Designing a nanobody against a Trm112p-like protein

The target is a Trm112p-like protein from Sar.

Target sequence: MRLLTHNLLMCNRKQCTGGFPLRIVLDTDIDKDAQSVEESEFRPEFIQHLLPKLDWEALYKTAQELNLSPGVPPSYSEEDKKDENFLRAVHDVVMDVHILEGKLVCPNCNREYPVSKGIPNMLLTNDEV

Starting nanobody, numbered sequentially along the chain: EVQLVESGGGLVQPGGSLRLSCAASDYLSNLFLVGWYRQAPGKGREFVAAILWNGLTIYADSVKGRFTISRDNSKNTVYLQMNSLRAEDTAVYYCAAESRAGGSKVYWGQGTQVTVSS

This is the structural model for those sequences.
């Protein structure tokens, strides 16, 4: 799961309004990487127009919790939107950082959504299991 | 590897409309995003629009309200509906896609020419 995907996900439970952002809990007990960096082609114009679609506060806090370096700044200006170095920093976080193994936990209702092989299972069961 | 084939380009008068198509050789559900870029002579490649795997759409400010990106998963095709066309929209339009698997590579089509002229 890219961090861009994480920034766009919220709790799927009908009764849980505003379950966002989901808390990332990495699987530290398995013999495989729970987080990775997978480099992709940088497209500065795409990143520039993606910026208003991001929940920036959630992205900043998530990057801090994952100990990303250099991460992203806590806020950005209109001037930053035209700065290729800033756009590259955003790209490196949202496009290239992947969560492979763990779970996403709703901050409101504590519903857990497993992440396996980079795929979040956001499906609800009829009986909620 | 993903192959992309654009179609629907042509000559149109100002204020006219065109619909571009981008047919993908893979299921759209395997793609993280599909986007449109354009390049006018003597200029760099410019972002136009993108549609993400979850249906979220992103537009360049220069095309907002005039262009609409959409998809048909049953045909593995992404569309760009271009309305109220202007001379400055004249360019070669390229389709681009990225894999959901966390790809390192963006796949590009060969482009289709759009010319807005009276």
């Amino acid at each position: 799961m890219r961090l861009l995907t994480h920034n766009l996900l919220m709790c799927n439970r009908k009764q849980c309004t505003g379950g966002f952002p989901l808390r990332i809990v990495l699987d530290t007990d398995i013999d495989k990487d729970a987080q990775s960096v997978e480099e992709s082609e940088f497209r500065p114009e795409f990143i520039q127009h993606l910026l208003p679609k991001l929940d920036w506060e959630a992205l900043y806090k998530t990057a801090q919790e994952l100990n990303l370096s250099p991460g992203v700044p806590p806020s950005y200006s209109e001037e930053d939107k035209k700065d290729e170095n800033f756009l590259r920093a955003v790209h490196d976080v949202v496009m290239d950082v992947h969560i492979l193994e763990g779970k996403l936990v709703c901050p409101n209702c504590n519903r857990e959504y497993p992440v396996s092989k980079g795929i979040p299972n956001m499906l609800l069961t009829n009986d909620e299991v | 590897e993903v192959q992309l084939v654009e179609s629907g380009g042509g000559l149109v008068q100002p204020g006219g409309s065109l619909r571009l198509s981008c047919a993908a050789s893979d299921y759209l559900s395997n793609l993280f995003l599909v986007g449109w870029y354009r390049q006018a002579p003597g200029k760099g490649r410019e972002f136009v629009a993108a549609i993400l795997w979850n249906g979220l759409t992103i537009y360049a400010d220069s095309v907002k309200g005039r262009f609409t990106i959409s998809r048909d998963n049953s045909k593995n095709t992404v569309y760009l509906q271009m309305n109220s066309l202007r001379a400055e929209d004249t360019a070669v339009y390229y389709c681009a896609a990225e894999s959901r698997a966390g790809g390192s590579k963006v796949y590009w089509g060969q482009g289709t020419q759009v010319t807005v002229s009276s």

Every structure and outcome here comes from computation, and no affinity has been measured.

We begin with L52P and L56I in the binder's CDR2. Leu52 grazes the target's Leu4 and Leu8, while Leu56 rests against its Leu8 and Lys53. This candidate ranks far lower than the starting design, which remains the current lead. Pro52 finds no steady partner and Ile56 keeps only Leu8, so thinner hydrophobic packing may be the cost.

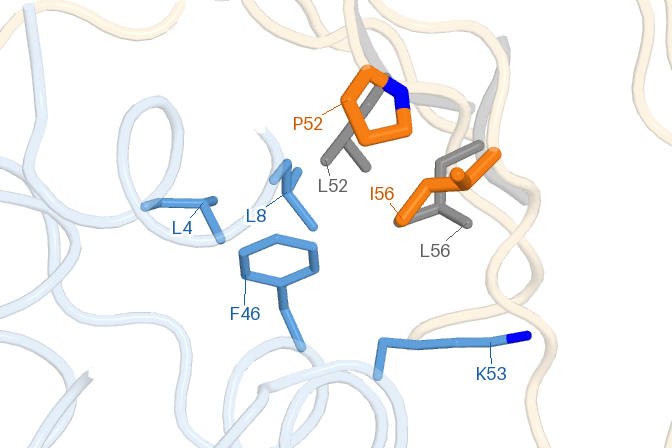
L52P and L56I near target Leu4, Leu8 and Lys53, with old side chains gray, new ones orange and target residues blue. In every panel, a dashed line is a polar contact in that particular model; the text goes by what most predictions agree on, which may be fewer bonds.

Next come L33I, Y59Q, S104R and V106Y. Leu33 lies against target Phe46; Tyr59 brushes target His49, Ser104 its Glu39 and Ser40, and Val106 its Glu41. The combination underperforms in silico. Ile33 and Gln59 keep the old contacts, and Tyr106 meets target Arg43. Arg104 forms a salt bridge with target Glu38 but also approaches its Arg2, where repulsion may outweigh the gain.

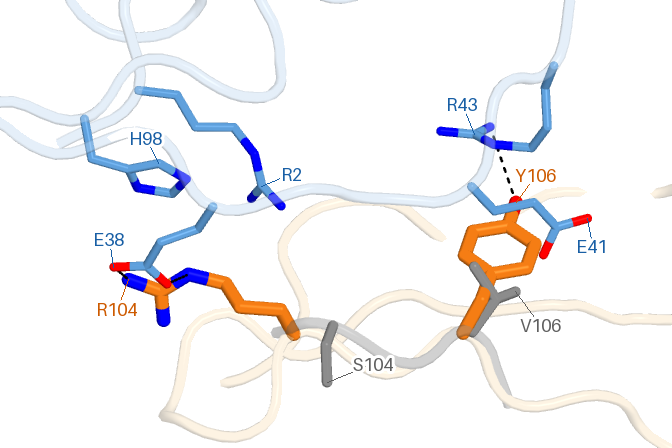
S104R and V106Y among target Arg2, Glu38, Arg43 and His98.

Now take F32W, L33G, T57P and S104A. In CDR1, Phe32 sits against the target's Arg2, Leu4 and Met95, and Leu33 against its Phe46; Thr57 and Ser104 make only glancing contact. The set is predicted to be strongly deleterious. Trp32 extends to Phe46, but Gly33 lets go of it, and binder Ile58 loses target Leu50. Disturbed packing on this helix is one possible cause.

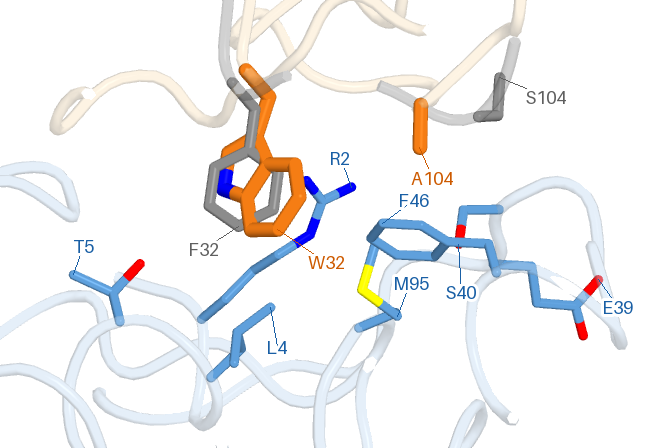
F32W and S104A with target Arg2, Leu4, Ser40, Phe46 and Met95.

In CDR3, G102N and G103L replace glycines that skim the target, the first at Glu38 and His98, the second at Arg2. The prediction is neutral, so the current lead stands. Asn102 touches nothing steadily. Leu103 lies against Glu38 and His98, with a backbone hydrogen bond to Arg2, yet these additions bring no evident benefit.

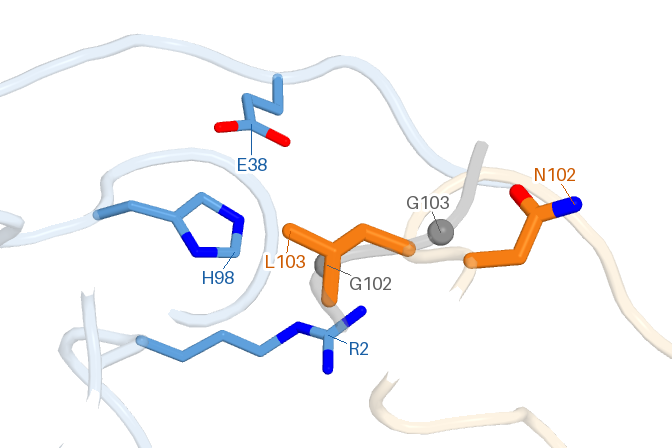
G102N and G103L beside target Arg2, Glu38 and His98.

Another candidate pairs L52D with L56I, again replacing the leucines beside target Leu4, Leu8 and Lys53. It is predicted to bind much more weakly, and has no reliable pose. A carboxylate among leucines would be costly to strip of water, though L56I, shared with the proline candidate, could also be responsible.

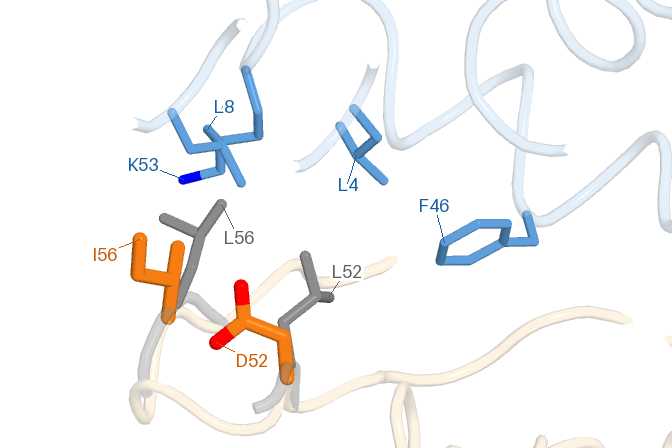
L52D and L56I overlaid on the earlier pose, near target Leu4, Leu8 and Lys53.

Consider G102R with V106T. Gly102 only brushes target Glu38 and His98, and Val106 its Glu41. The ranking is essentially unchanged. Arg102 forms a salt bridge with Glu38 and lies along the target's Leu100, while Thr106 hydrogen-bonds to its Arg43. Perhaps these polar contacts merely replace ones made with water.

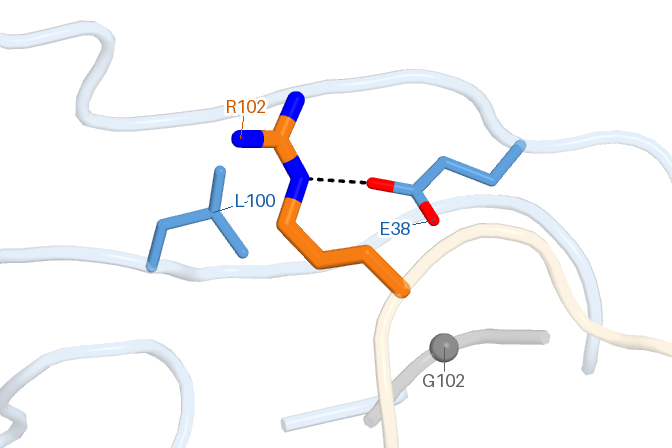
G102R with target Glu38 and Leu100.

Then we have I58S, R100K, A101E and V106A. Ile58 in CDR2 nestles against the target's Phe46, His49 and Leu50; the other residues, all in CDR3, touch little or nothing. This candidate ranks far lower and cannot be placed with confidence. The natural suspect is I58S, since a small polar serine cannot cover that largely hydrophobic patch, but it is not tested alone.

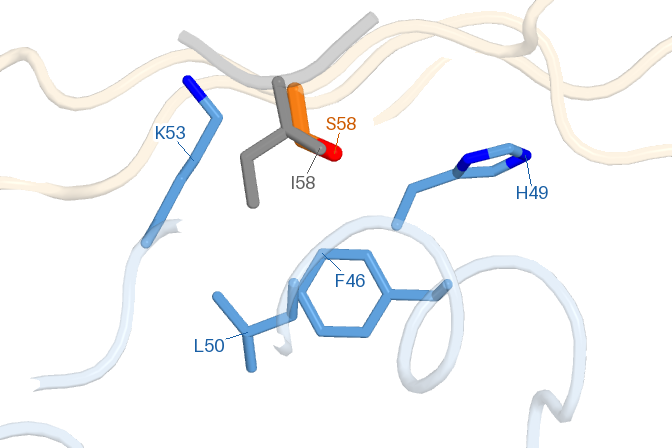
I58S facing target Phe46, His49 and Leu50.

R100K also appears with V106T. Binder Arg100 has no lasting contact, and Val106 is at the fringe of target Glu41. The pair is predicted to be neutral. Lys100 is as idle as the arginine, and Thr106 again hydrogen-bonds to target Arg43 without apparent effect.

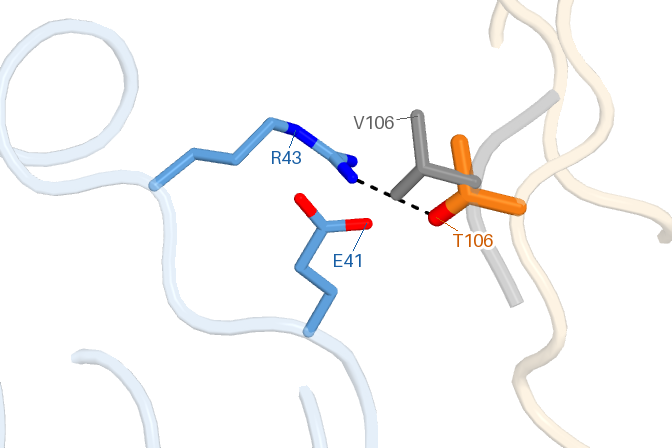
V106T near target Glu41 and Arg43.

Staying in CDR3, we try S99L and R100E. Ser99 hydrogen-bonds through its backbone to target Arg2, and Arg100 is unengaged. The candidate outperforms the starting design in silico and becomes the current lead. Leu99 preserves the backbone bond. Glu100 settles against the target's Met1, Thr5 and Ile119, hydrogen-bonding to Thr5 and the backbone of Arg2. A carboxylate can accept these bonds where arginine and lysine cannot, which makes R100E the likelier contributor, although both changes carry forward.

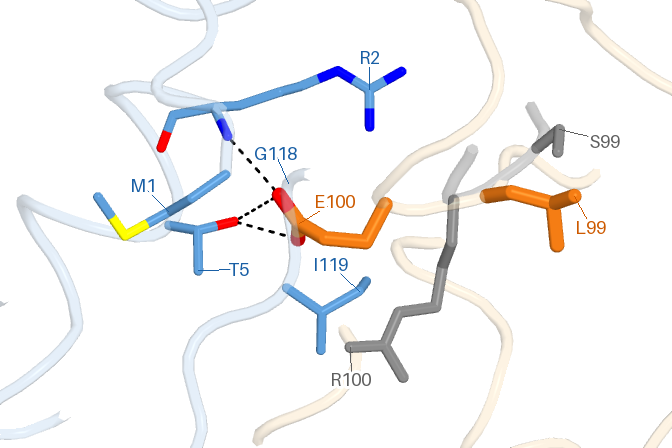
S99L and R100E with target Met1, Arg2, Thr5 and Ile119.

On that background come F32R, L56Y, Y59M and S104E. Phe32 contacts target Arg2, Leu4 and Met95, Leu56 its Leu8 and Lys53, and Tyr59 just reaches His49. Ser104 now touches target Ser40 and hydrogen-bonds to the backbone of Glu38. Predicted binding is far weaker, with no trustworthy pose. Like charges may be at fault, as Arg32 would face Arg2 and Glu104 an acidic loop.

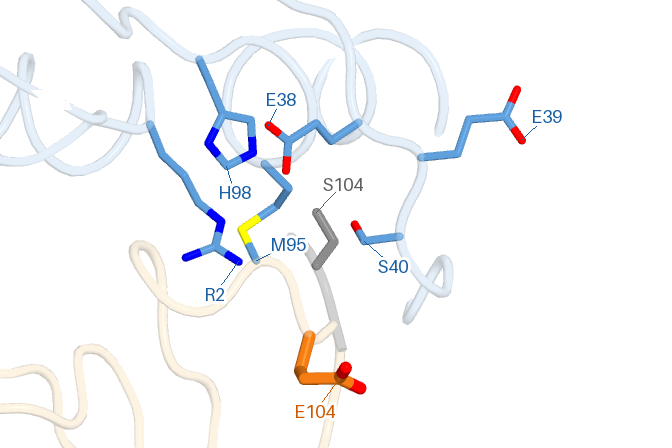
S104E overlaid on the earlier pose, near target Glu38, Glu39 and Ser40.

Now for W53F, E98D, G102R and V106T. Trp53 in CDR2 leans on target Thr5 and Leu9, Glu98 in CDR3 forms salt bridges with its Arg2 and Arg43, and Gly102 and Val106 have no steady partners. The set is predicted to be beneficial and is adopted as the current lead. Phe53 adds target Leu8 to its contacts, Asp98 keeps only the Arg43 bridge, and Arg102 pairs with target Glu38. Because G102R and V106T were neutral earlier, the gain may come from W53F or E98D, perhaps through a snugger fit of the smaller ring.

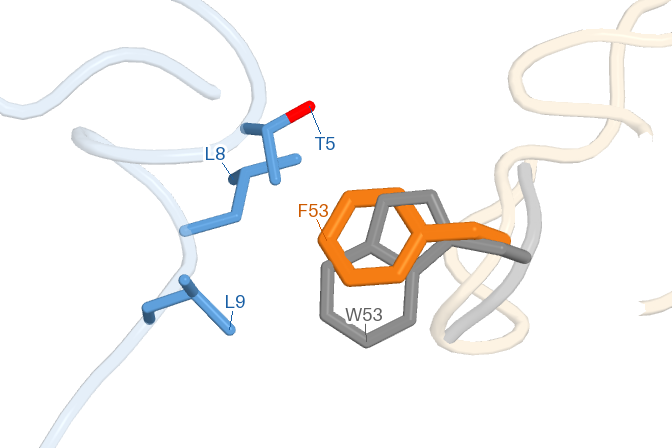
W53F against target Thr5, Leu8 and Leu9.

The following candidate makes I58F and E100D. Ile58 covers target Phe46, His49 and Leu50, and Glu100 hydrogen-bonds to its Thr5 and Arg2 backbone. It underperforms by a wide margin in silico. Phe58 trades His49 for target Lys53, while Asp100 loses the hydrogen bonds and only grazes Arg2. Aspartate has the same charge as glutamate but seems too short to reach.

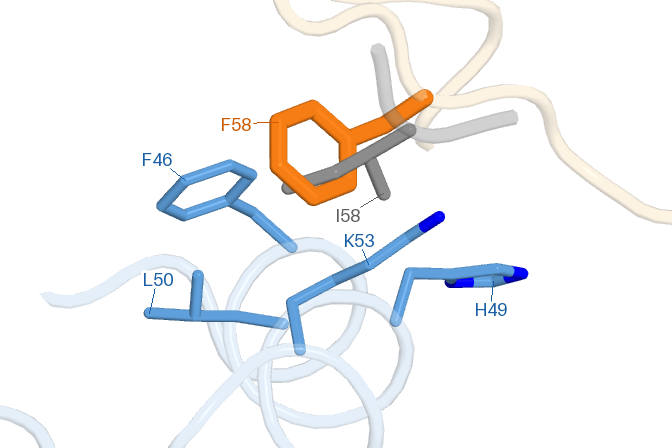
I58F with target Phe46, His49, Leu50 and Lys53.

With L56G and D98N, we alter a leucine resting on target Lys53 and an aspartate paired with its Arg43. The candidate ranks lower than the current lead. Gly56 makes no steady contact, and the uncharged Asn98 merely brushes target Arg2 and Arg43. Either the lost packing or the lost salt bridge could account for this.

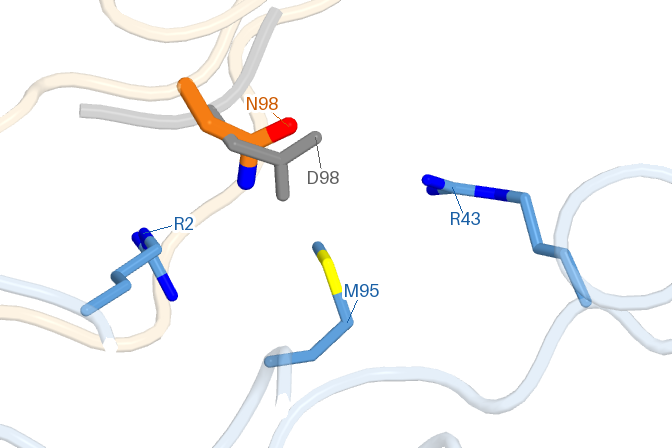
D98N near target Arg2, Arg43 and Met95.

Next are F32Y, A50L, L56V and S104N. Phe32 touches the target's Arg2, Leu4, Thr5 and Met95, Ala50 its Phe46 and Leu56 its Lys53, while Ser104 hydrogen-bonds to Arg2. Together they are predicted to be highly deleterious. Tyr32 and Asn104 gain hydrogen bonds, but Tyr32 leaves Met95, and the binder's Phe47, Leu52 and Glu100 lose packing on target Phe46, Leu4 and Thr5, respectively. The bulkier Leu50 or Tyr32 may be crowding its neighbors.

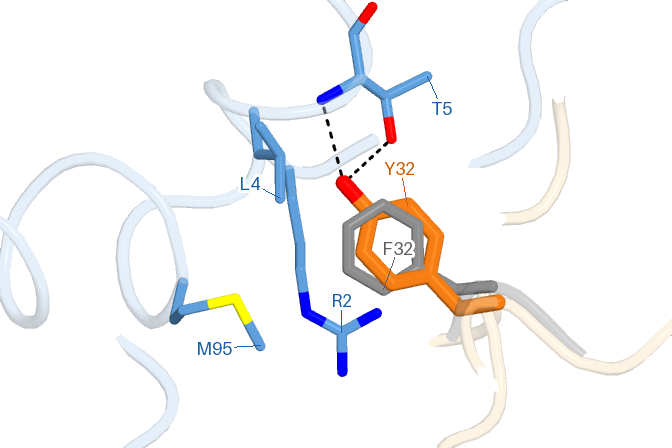
F32Y among target Arg2, Leu4, Thr5 and Met95.

We turn to L33D, A96Y, E100L and R102Y. Leu33 lies on target Phe46, Ala96 skims Arg43, Glu100 bonds to Thr5 and Arg2, and Arg102 pairs with Glu38. The result ranks far lower. Asp33 and Tyr96 both engage Arg43, and Tyr102 spreads over target Ser36, Glu38, His98 and Leu100. However, position 33 leaves Phe46, and the binder's new Leu100 has no side chain able to hydrogen-bond, losses that probably outweigh the additions.

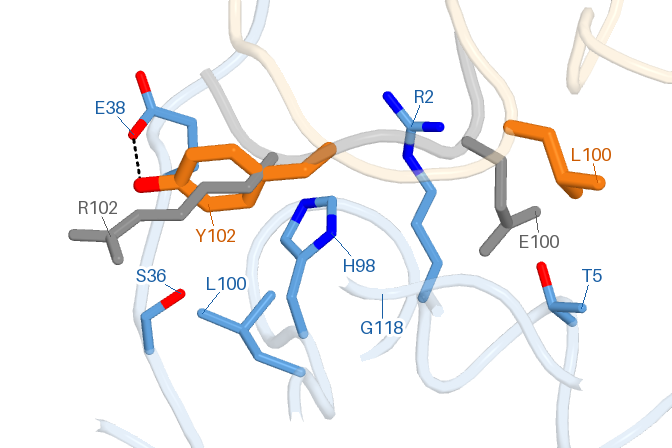
E100L and R102Y with target Arg2, Thr5, Glu38, His98 and Leu100.

A candidate confined to CDR3 carries D98E, E100L, R102D and G103P. Asp98 pairs with target Arg43, Glu100 holds Thr5 and Arg2, Arg102 pairs with Glu38, and Gly103 sits lightly beside it. This one is predicted to bind far more weakly. Glu98 regains the Arg2 salt bridge and Pro103 meets target Arg2 and His98, but positions 100 and 102 disengage. Losing Glu100 is again a plausible cause, and Asp102 may be repelled by Glu38.

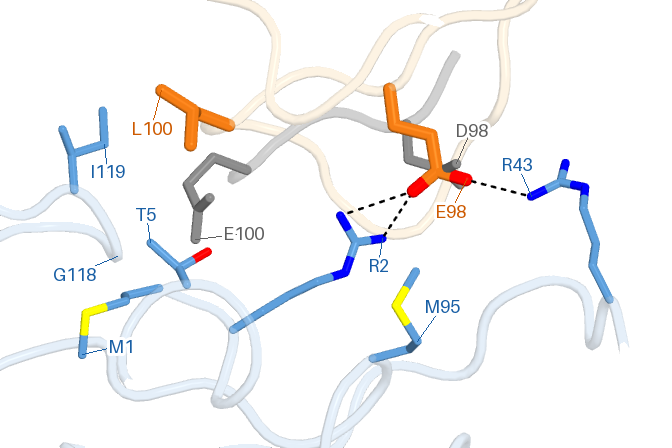
D98E and E100L near target Arg2, Thr5, Arg43 and Ile119.

Now take F32S and L52F. Phe32 lies against target Arg2, Leu4, Thr5 and Met95, whereas Leu52 reaches only Leu4. This pair outperforms the current lead in silico and replaces it. Ser32 hydrogen-bonds to Arg2, and Phe52 spans the target's Leu4, Leu8, Phe46 and Leu50. The new ring seems to fill a hydrophobic site between helices, possibly using room freed at position 32; neither change is tested without the other.

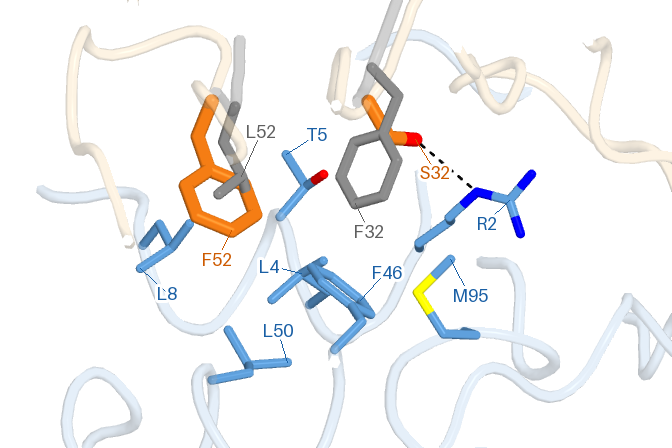
F32S and L52F with target Arg2, Leu4, Leu8, Phe46 and Leu50.

From there we try F52Y and S104F. Phe52 occupies that hydrophobic site, and Ser104 hovers by the target's loop from Glu38 to Glu41. The candidate ranks far lower. Tyr52 keeps Leu4 and Leu8 but loses Phe46 and Leu50, while Phe104 lies against Glu38 and Glu39. The hydroxyl probably fits poorly among nonpolar residues, though a ring against the acidic loop may also cost something.

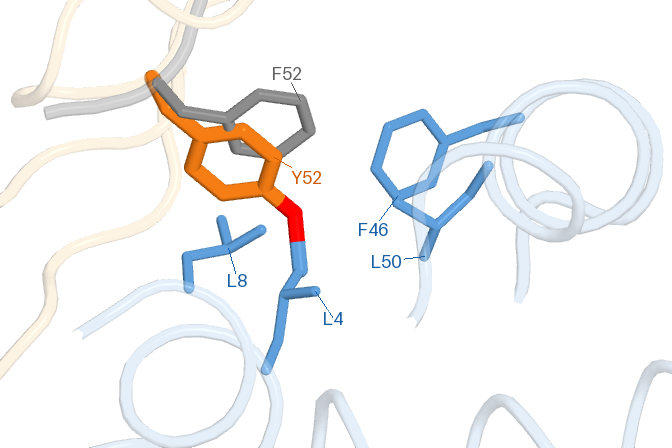
F52Y beside target Leu4, Leu8, Phe46 and Leu50.

The best design overall is therefore the candidate that introduced F32S and L52F, which also carries W53F, E98D, S99L, R100E, G102R and V106T. It ranks far higher than the start, and its interface is predicted with confidence.

Final sequence: EVQLVESGGGLVQPGGSLRLSCAASDYLSNLSLVGWYRQAPGKGREFVAAIFFNGLTIYADSVKGRFTISRDNSKNTVYLQMNSLRAEDTAVYYCAADLEARGSKTYWGQGTQVTVSS

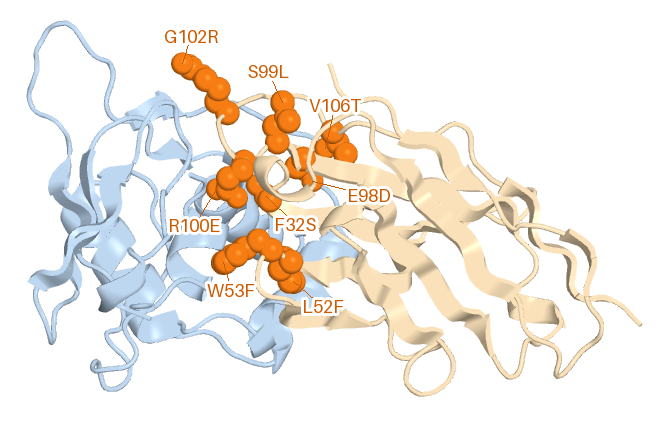
The final complex, with the target pale blue, the binder pale orange and side chains that differ from the start as orange spheres.

So what does this target want? The predictions favor nonpolar cover for its helical Leu4, Leu8, Phe46 and Leu50. In the binder, that means phenylalanines at 52 and 53, supported by Leu33, Phe47, Ala50, Leu56 and Ile58, with a small serine at 32 alongside Phe52. They also favor glutamate at 100, long enough to hydrogen-bond to target Thr5 and the Arg2 backbone, and an acidic residue at 98 to pair with target Arg43. Arg102 and Thr106 are tolerated, with no demonstrated benefit of their own.

The predictions disfavor polar groups at 52 or 58, stripping the side chain from 33 or 56, shortening or neutralizing Glu100, and placing like charges beside the target's Arg2 or acidic loop. These remain inferences, because every candidate combines changes, and extra contacts at the edge of the interface often bring no predicted gain.